Q: A tryptophan sits in a helix at the binding site of this target, an ADP-dependent NAD(P)H-hydrate dehydratase from Microbacteriaceae. The binder is a nanobody.

Target sequence: MTDFVPWTPADAADWIAVPAADDDKYSRGVLGVVTGSSAYPGAAVLGVEAALHTGLGMLRYLGPARASDFVLHRRPEAVTSPGRVQAWLLGSGVDPDHLDDETREGFATGASSGLPLVLDAGALSLRDEATGPMVLTPHFRELARASGREVADVAADPGDAARRAAGEWGCTVLVKGHRLSLIHISEPTRRQ

Starting nanobody: EVQLVESGGGLVQPGGSLTLSCAASGSDYPIQTMAWYRQAPGKKRELVAGIRTAGRTYYMDSVKGRFTISRDNAKNSVYLQMNSLRAEDTAVYYCAAYTVIVGRGIIFEQYWGQGTLVTVSS

How do they meet?

A: The binder's CDR3 loop lies against that tryptophan, Trp15, and a nonpolar target patch including Pro116, Val118, Pro133 and Val135. CDR1 and CDR2 sit alongside. Numbering is sequential along each chain, not an antibody scheme. All structures and binding effects are computed, and none has been tested experimentally.

Q: Is the binder mutation p.Phe108Ile, in CDR3, expected to increase affinity?

A: No, a large decrease is expected. Phe108 covers target Pro116, Val118 and Pro133 through Val135. Isoleucine may be too small for that patch, but the variant yields no reliable pose to inspect.

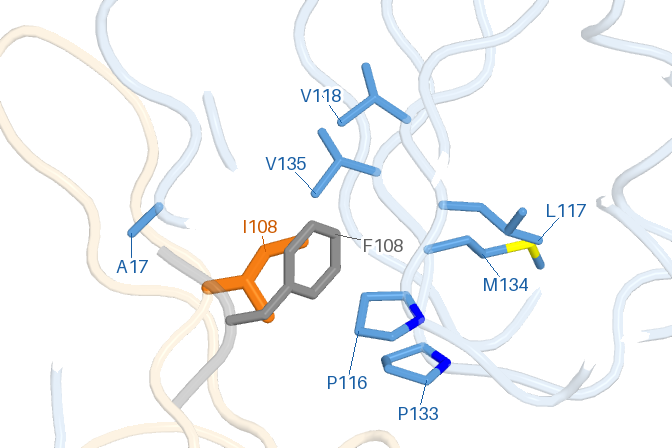
The p.Phe108Ile site, with the old side chain gray, the new orange, and target residues including Pro116 and Val135 blue. Dashes in these pictures mark polar contacts in a single prediction; only those that persist from model to model count as bonds in the text.

Q: Does p.Asp28Phe with p.Ile106Met show enhanced affinity?

A: No, predicted affinity is diminished. In CDR3, Ile106 pairs its backbone with target Trp15 and Ala17 and nestles against Trp15, Val135 and Leu174. The binder shifts, and methionine only grazes Ala17. CDR1 position 28 is marginal either way, suggesting that the CDR3 loss matters more.

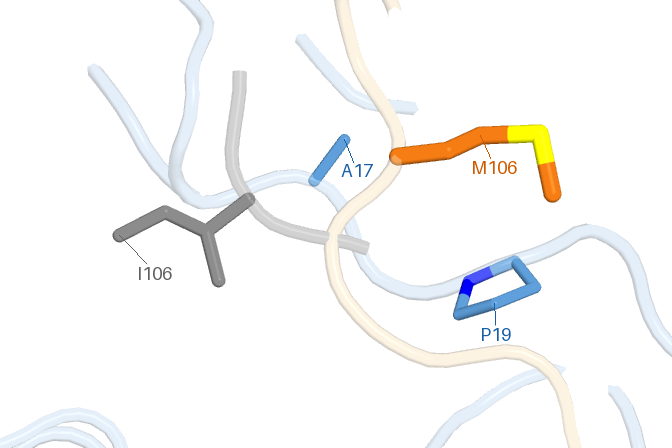
The p.Ile106Met site near target Ala17 and Pro19, with the old binder overlaid on the new pose.

Q: How does p.Gln110Leu alter the interaction?

A: The modelled interaction is enhanced, making this the current lead. The contacts leave the reason unclear: this CDR3 position loosens against target Pro19, while binder Val102 trades target Ile185 for Trp7.

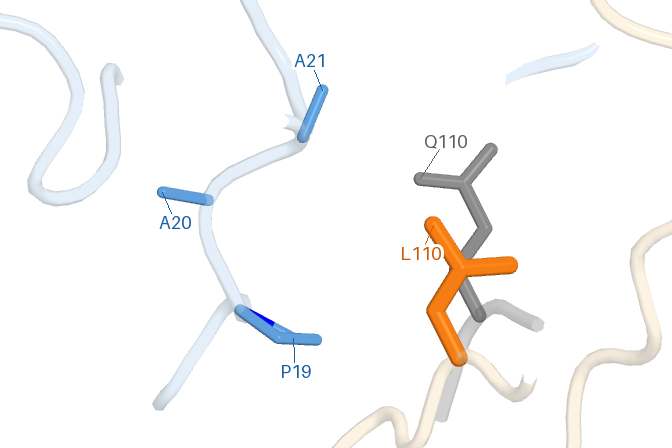
The p.Gln110Leu site beside target Pro19.

Q: Does p.Tyr58Lys retain, exceed or fall short of the current lead's binding?

A: It is predicted to fall short. The CDR2 tyrosine rests on target Ser113 and Gly114. Lysine meets Gly114 and Thr131 and hydrogen-bonds to the Ser112 backbone, but binder Leu47 loses target Gly114. A flat ring may suit this surface better.

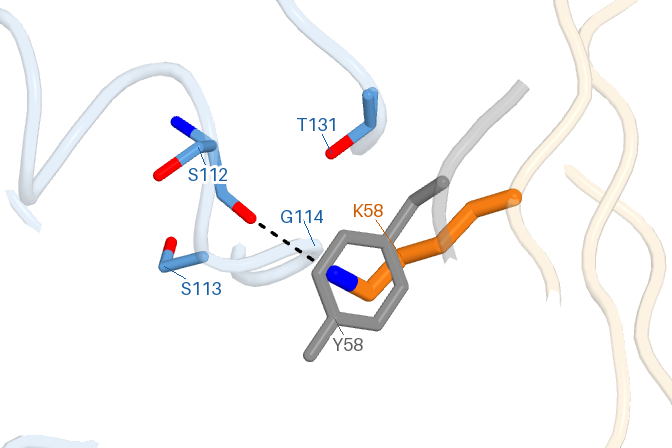
The p.Tyr58Lys site with target Ser112, Gly114 and Thr131.

Q: Is p.Val102Gln with p.Gly105Val an improvement?

A: No, a large regression is predicted. Val102 gives up its packing against target Trp7, and both new CDR3 side chains only skim the surface. The binder moves and loses backbone hydrogen bonds to target Ala17 and Gly132, a plausible cost that neither mutation can be assigned alone.

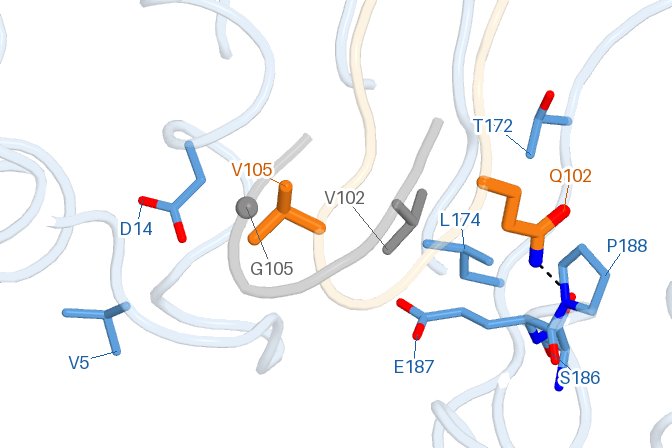
The p.Val102Gln and p.Gly105Val sites with target Asp14, Thr172 and Leu174.

Q: What is the expected outcome of p.Gly103Leu with p.Gly105Phe?

A: Binding is likely impaired. The backbone of Gly103 hydrogen-bonds to target Trp7, whereas leucine merely brushes Ile183. Phenylalanine gains target Asp14, but the pose changes and binder Phe108 loses backbone pairing with target Ala17. Replacing both glycines may distort CDR3.

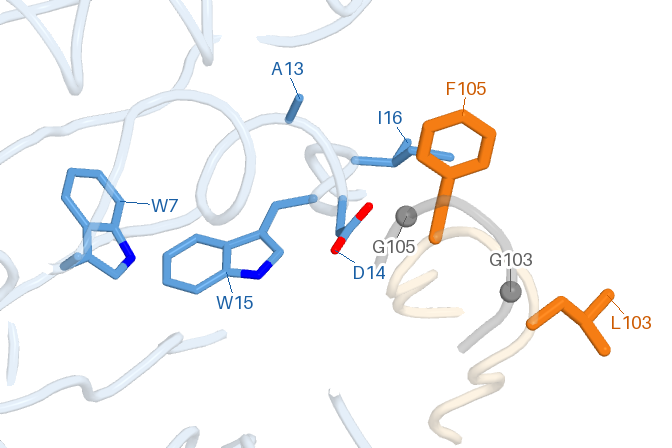
The p.Gly103Leu and p.Gly105Phe sites near target Trp7, Asp14 and Trp15.

Q: Should p.Thr33Val with p.Tyr98Trp increase affinity?

A: Yes, an increase is expected, and both join the current lead. In CDR1, valine keeps target Pro133 and adds Gly132. In CDR3, tryptophan lies against target Pro116 and Pro133, as tyrosine does. More nonpolar surface probably suits these prolines, though each mutation's share is unknown.

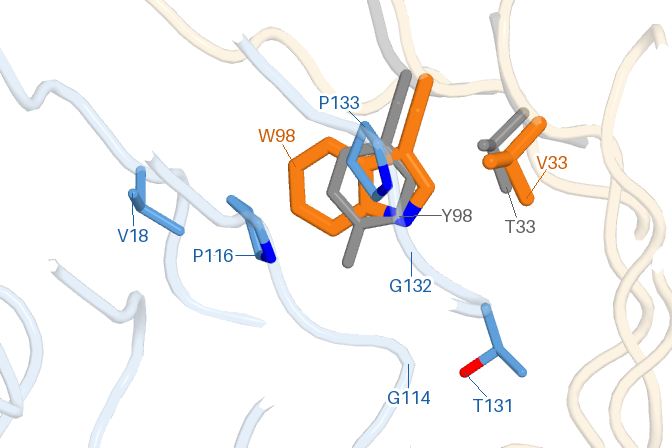
The p.Thr33Val and p.Tyr98Trp sites with target Pro116, Gly132 and Pro133.

Q: Does p.Gln32Met with p.Val100Ala enhance affinity?

A: No, computed affinity is greatly diminished. In CDR1, Gln32 hydrogen-bonds to target Thr172 and the Met134 backbone; methionine packs nearby without those bonds. In CDR3, alanine scarcely reaches valine's target partners, Val135 and Thr172. Either loss could matter.

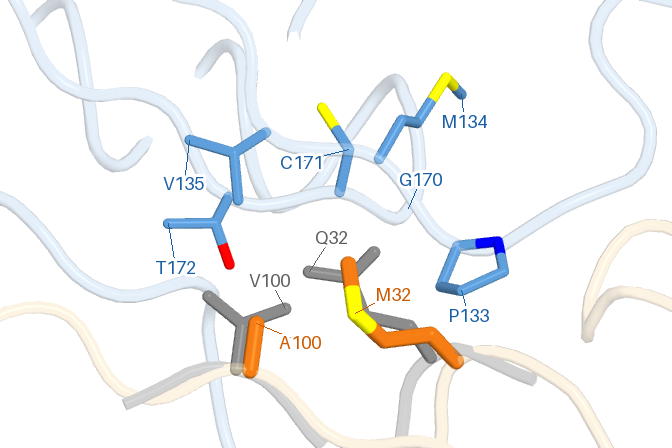
The p.Gln32Met and p.Val100Ala sites with target Met134, Val135 and Thr172.

Q: How do p.Arg104Ser and p.Phe108Leu together alter the interaction?

A: The predicted interaction is diminished. Serine forfeits a CDR3 salt bridge to target Asp11, and leucine retains only Pro116 and Val135 of the ring's target patch. This fits a need for broad coverage at 108, without isolating it.

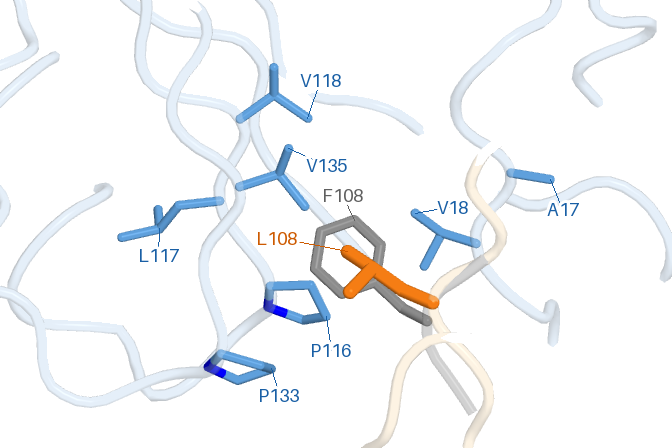
The p.Phe108Leu site with target Pro116, Val118 and Val135.

Q: Does p.Val102Ile with p.Gly103Ala retain, exceed or fall short of the current lead's binding?

A: It is predicted to retain it, and the lead stays. Position 102 exchanges target Leu182 for Thr172, while 103 loses only glancing contacts, apparently an even trade.

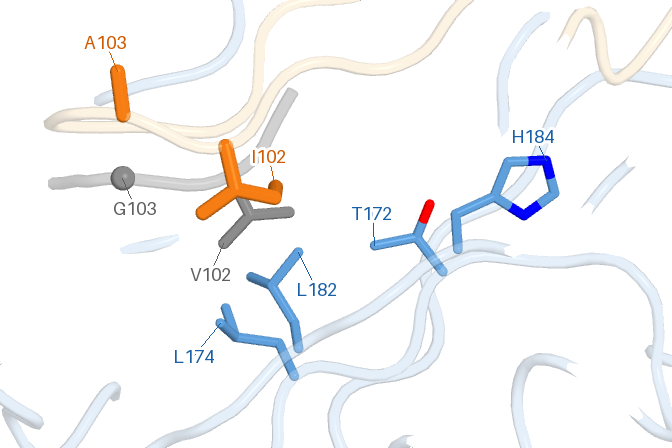
The p.Val102Ile and p.Gly103Ala sites near target Thr172 and Leu182.

Q: Does p.Thr99Val improve binding?

A: No, modelled binding is neither better nor worse, so threonine stays. Neither side chain at this CDR3 position steadily touches the target.

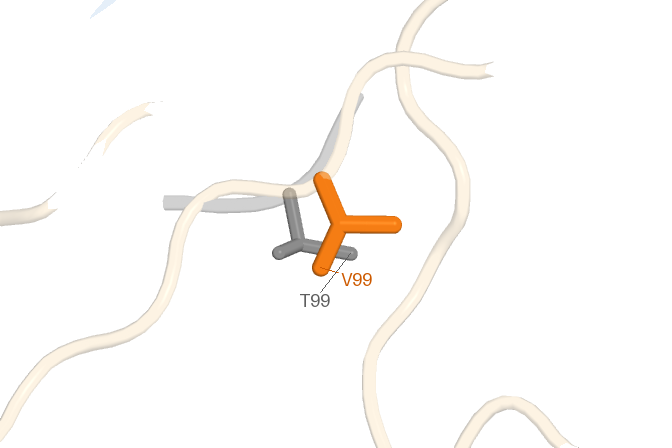
The p.Thr99Val site, with no target residue close enough to draw.

Q: What is expected of p.Gly105Leu?

A: Binding is likely comparable, and the mutation is not kept. Leucine leans on target Trp15, which glycine hardly reaches. There seems to be room for a side chain here, but little reward.

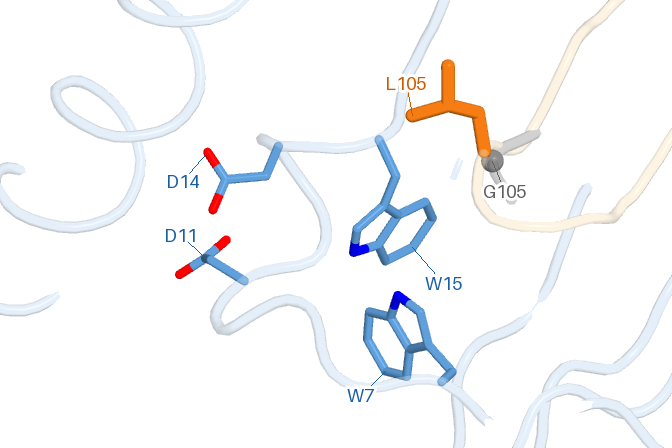
The p.Gly105Leu site beside target Trp7 and Trp15.

Q: Is p.Gln32Tyr expected to raise affinity?

A: No, a decrease is expected. Tyrosine keeps the hydrogen bond to target Thr172 but loses the Met134 backbone bond and Pro133 packing. Binder Arg52 also loses its bonds to target Gly132 and Gly170. Glutamine's slimmer amide appears to fit better.

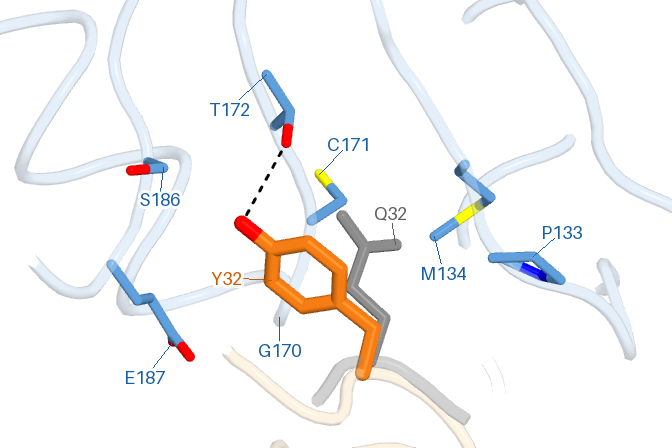
The p.Gln32Tyr site with target Met134, Gly170 and Thr172.

Q: Does p.Tyr29Gln with p.Ile106Tyr show enhanced affinity?

A: No, predicted affinity is comparable, and neither is kept. CDR1 position 29 stays peripheral. Tyr106 maintains a hydrogen bond to target Trp15 and packing with Trp15, Val135 and Leu174, adding Ile16 and Val118. Unlike methionine, it stays seated, which may explain the tolerance.

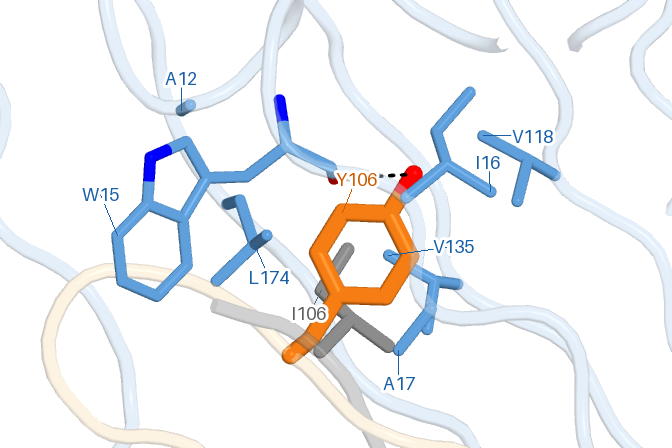
The p.Ile106Tyr site among target Trp15, Val135 and Leu174.

Q: How does p.Tyr29Phe affect the interaction?

A: The computed interaction is essentially unaltered, so the lead stands. Tyrosine skims the target's tail, and phenylalanine settles against its Gln192. The pose also shifts and binder Ile106 loses packing with target Trp15, perhaps offsetting that gain.

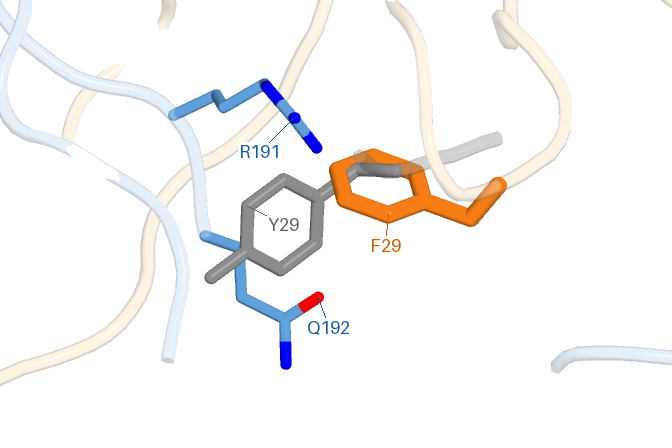
The p.Tyr29Phe site near target Arg191 and Gln192, with the old binder overlaid on the new pose.

Q: Does p.Arg104Asn with p.Phe108Ser match, exceed or fall short of the current lead?

A: Predicted binding falls far short. The salt bridge to target Asp11 disappears, and serine leaves the nonpolar patch for Trp15. The binder shifts, breaking its Ile106 backbone pairing with target Trp15. Given the isoleucine variant at 108, losing the ring is the likelier cause.

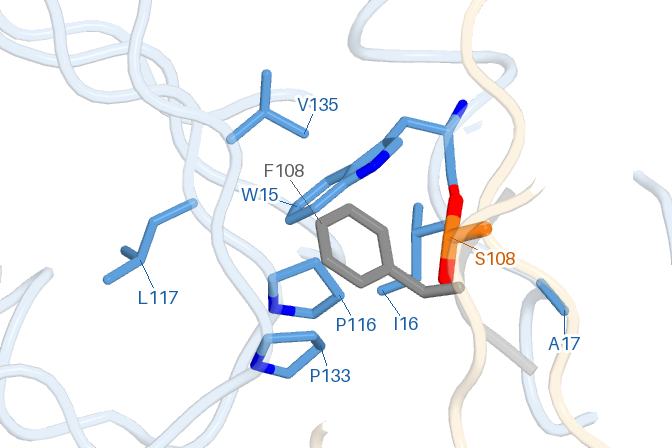
The p.Phe108Ser site with target Trp15, Pro116 and Val135.

Q: Is p.Trp98Leu with p.Ile107Leu an improvement?

A: No, a regression is predicted. Leu98 keeps target Pro133 but loses Pro116, position 107 loses its faint contacts, and the pose moves. Spanning both prolines may take an aromatic ring.

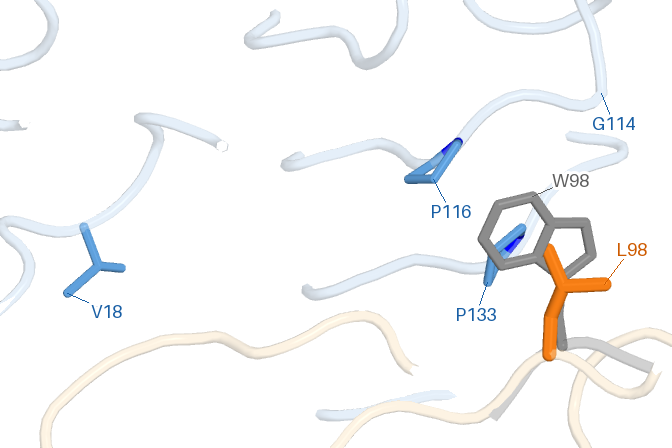
The p.Trp98Leu site with target Pro116 and Pro133.

Q: What outcome is expected for p.Arg52Asn with p.Arg104Gly?

A: Binding is likely improved, and both are carried forward. In CDR2, Arg52 hydrogen-bonds to the target backbone at Gly132 and Gly170, whereas asparagine bonds at Trp169 and Gly170. The binder resettles, bringing its Ala54 against target Trp169 and its Pro30 against target Ile185 and Ser186. Glycine gives up the salt bridge to target Asp11. A shorter side chain at 52 or a more flexible CDR3 could permit this fit.

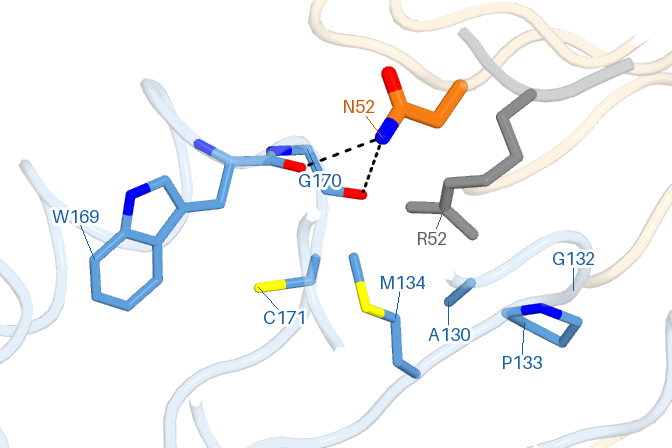
The p.Arg52Asn site with target Gly132, Trp169 and Gly170.

Q: Which design is best overall?

A: The one combining p.Thr33Val, p.Arg52Asn, p.Tyr98Trp, p.Arg104Gly and p.Gln110Leu. Its predicted binding is far better than the start's, with a confidently modelled interface.

Its sequence: EVQLVESGGGLVQPGGSLTLSCAASGSDYPIQVMAWYRQAPGKKRELVAGINTAGRTYYMDSVKGRFTISRDNAKNSVYLQMNSLRAEDTAVYYCAAWTVIVGGGIIFELYWGQGTLVTVSS

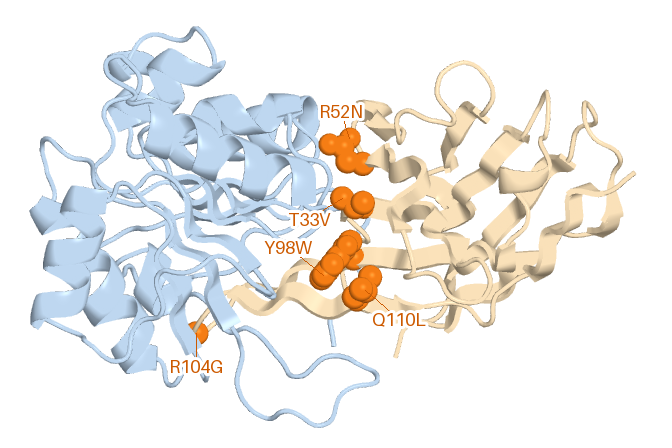
The final complex, with the target pale blue, the binder pale orange and side chains differing from the start as orange spheres.

Q: What does this target want from a binder?

A: The predictions favor a nonpolar CDR3 core: Phe108 over target Pro116, Val118, Pro133 and Val135, Trp98 across both prolines, and isoleucine or tyrosine at 106 against target Trp15. Around it, they favor Gln32 hydrogen-bonding to target Met134 and Thr172, and tyrosine over lysine at 58. Val33 on target Pro133 and Asn52 against the target backbone at Trp169 and Gly170 also fit, though, like Trp98, they are supported only by paired mutations.

They disfavor shrinking the aromatics, replacing Gln32 with methionine or tyrosine, and disturbing CDR3's backbone pairing with target Trp15 and Ala17. Extra packing from binder positions 29 or 105 brings no predicted gain, and the salt bridge from 104 appears dispensable.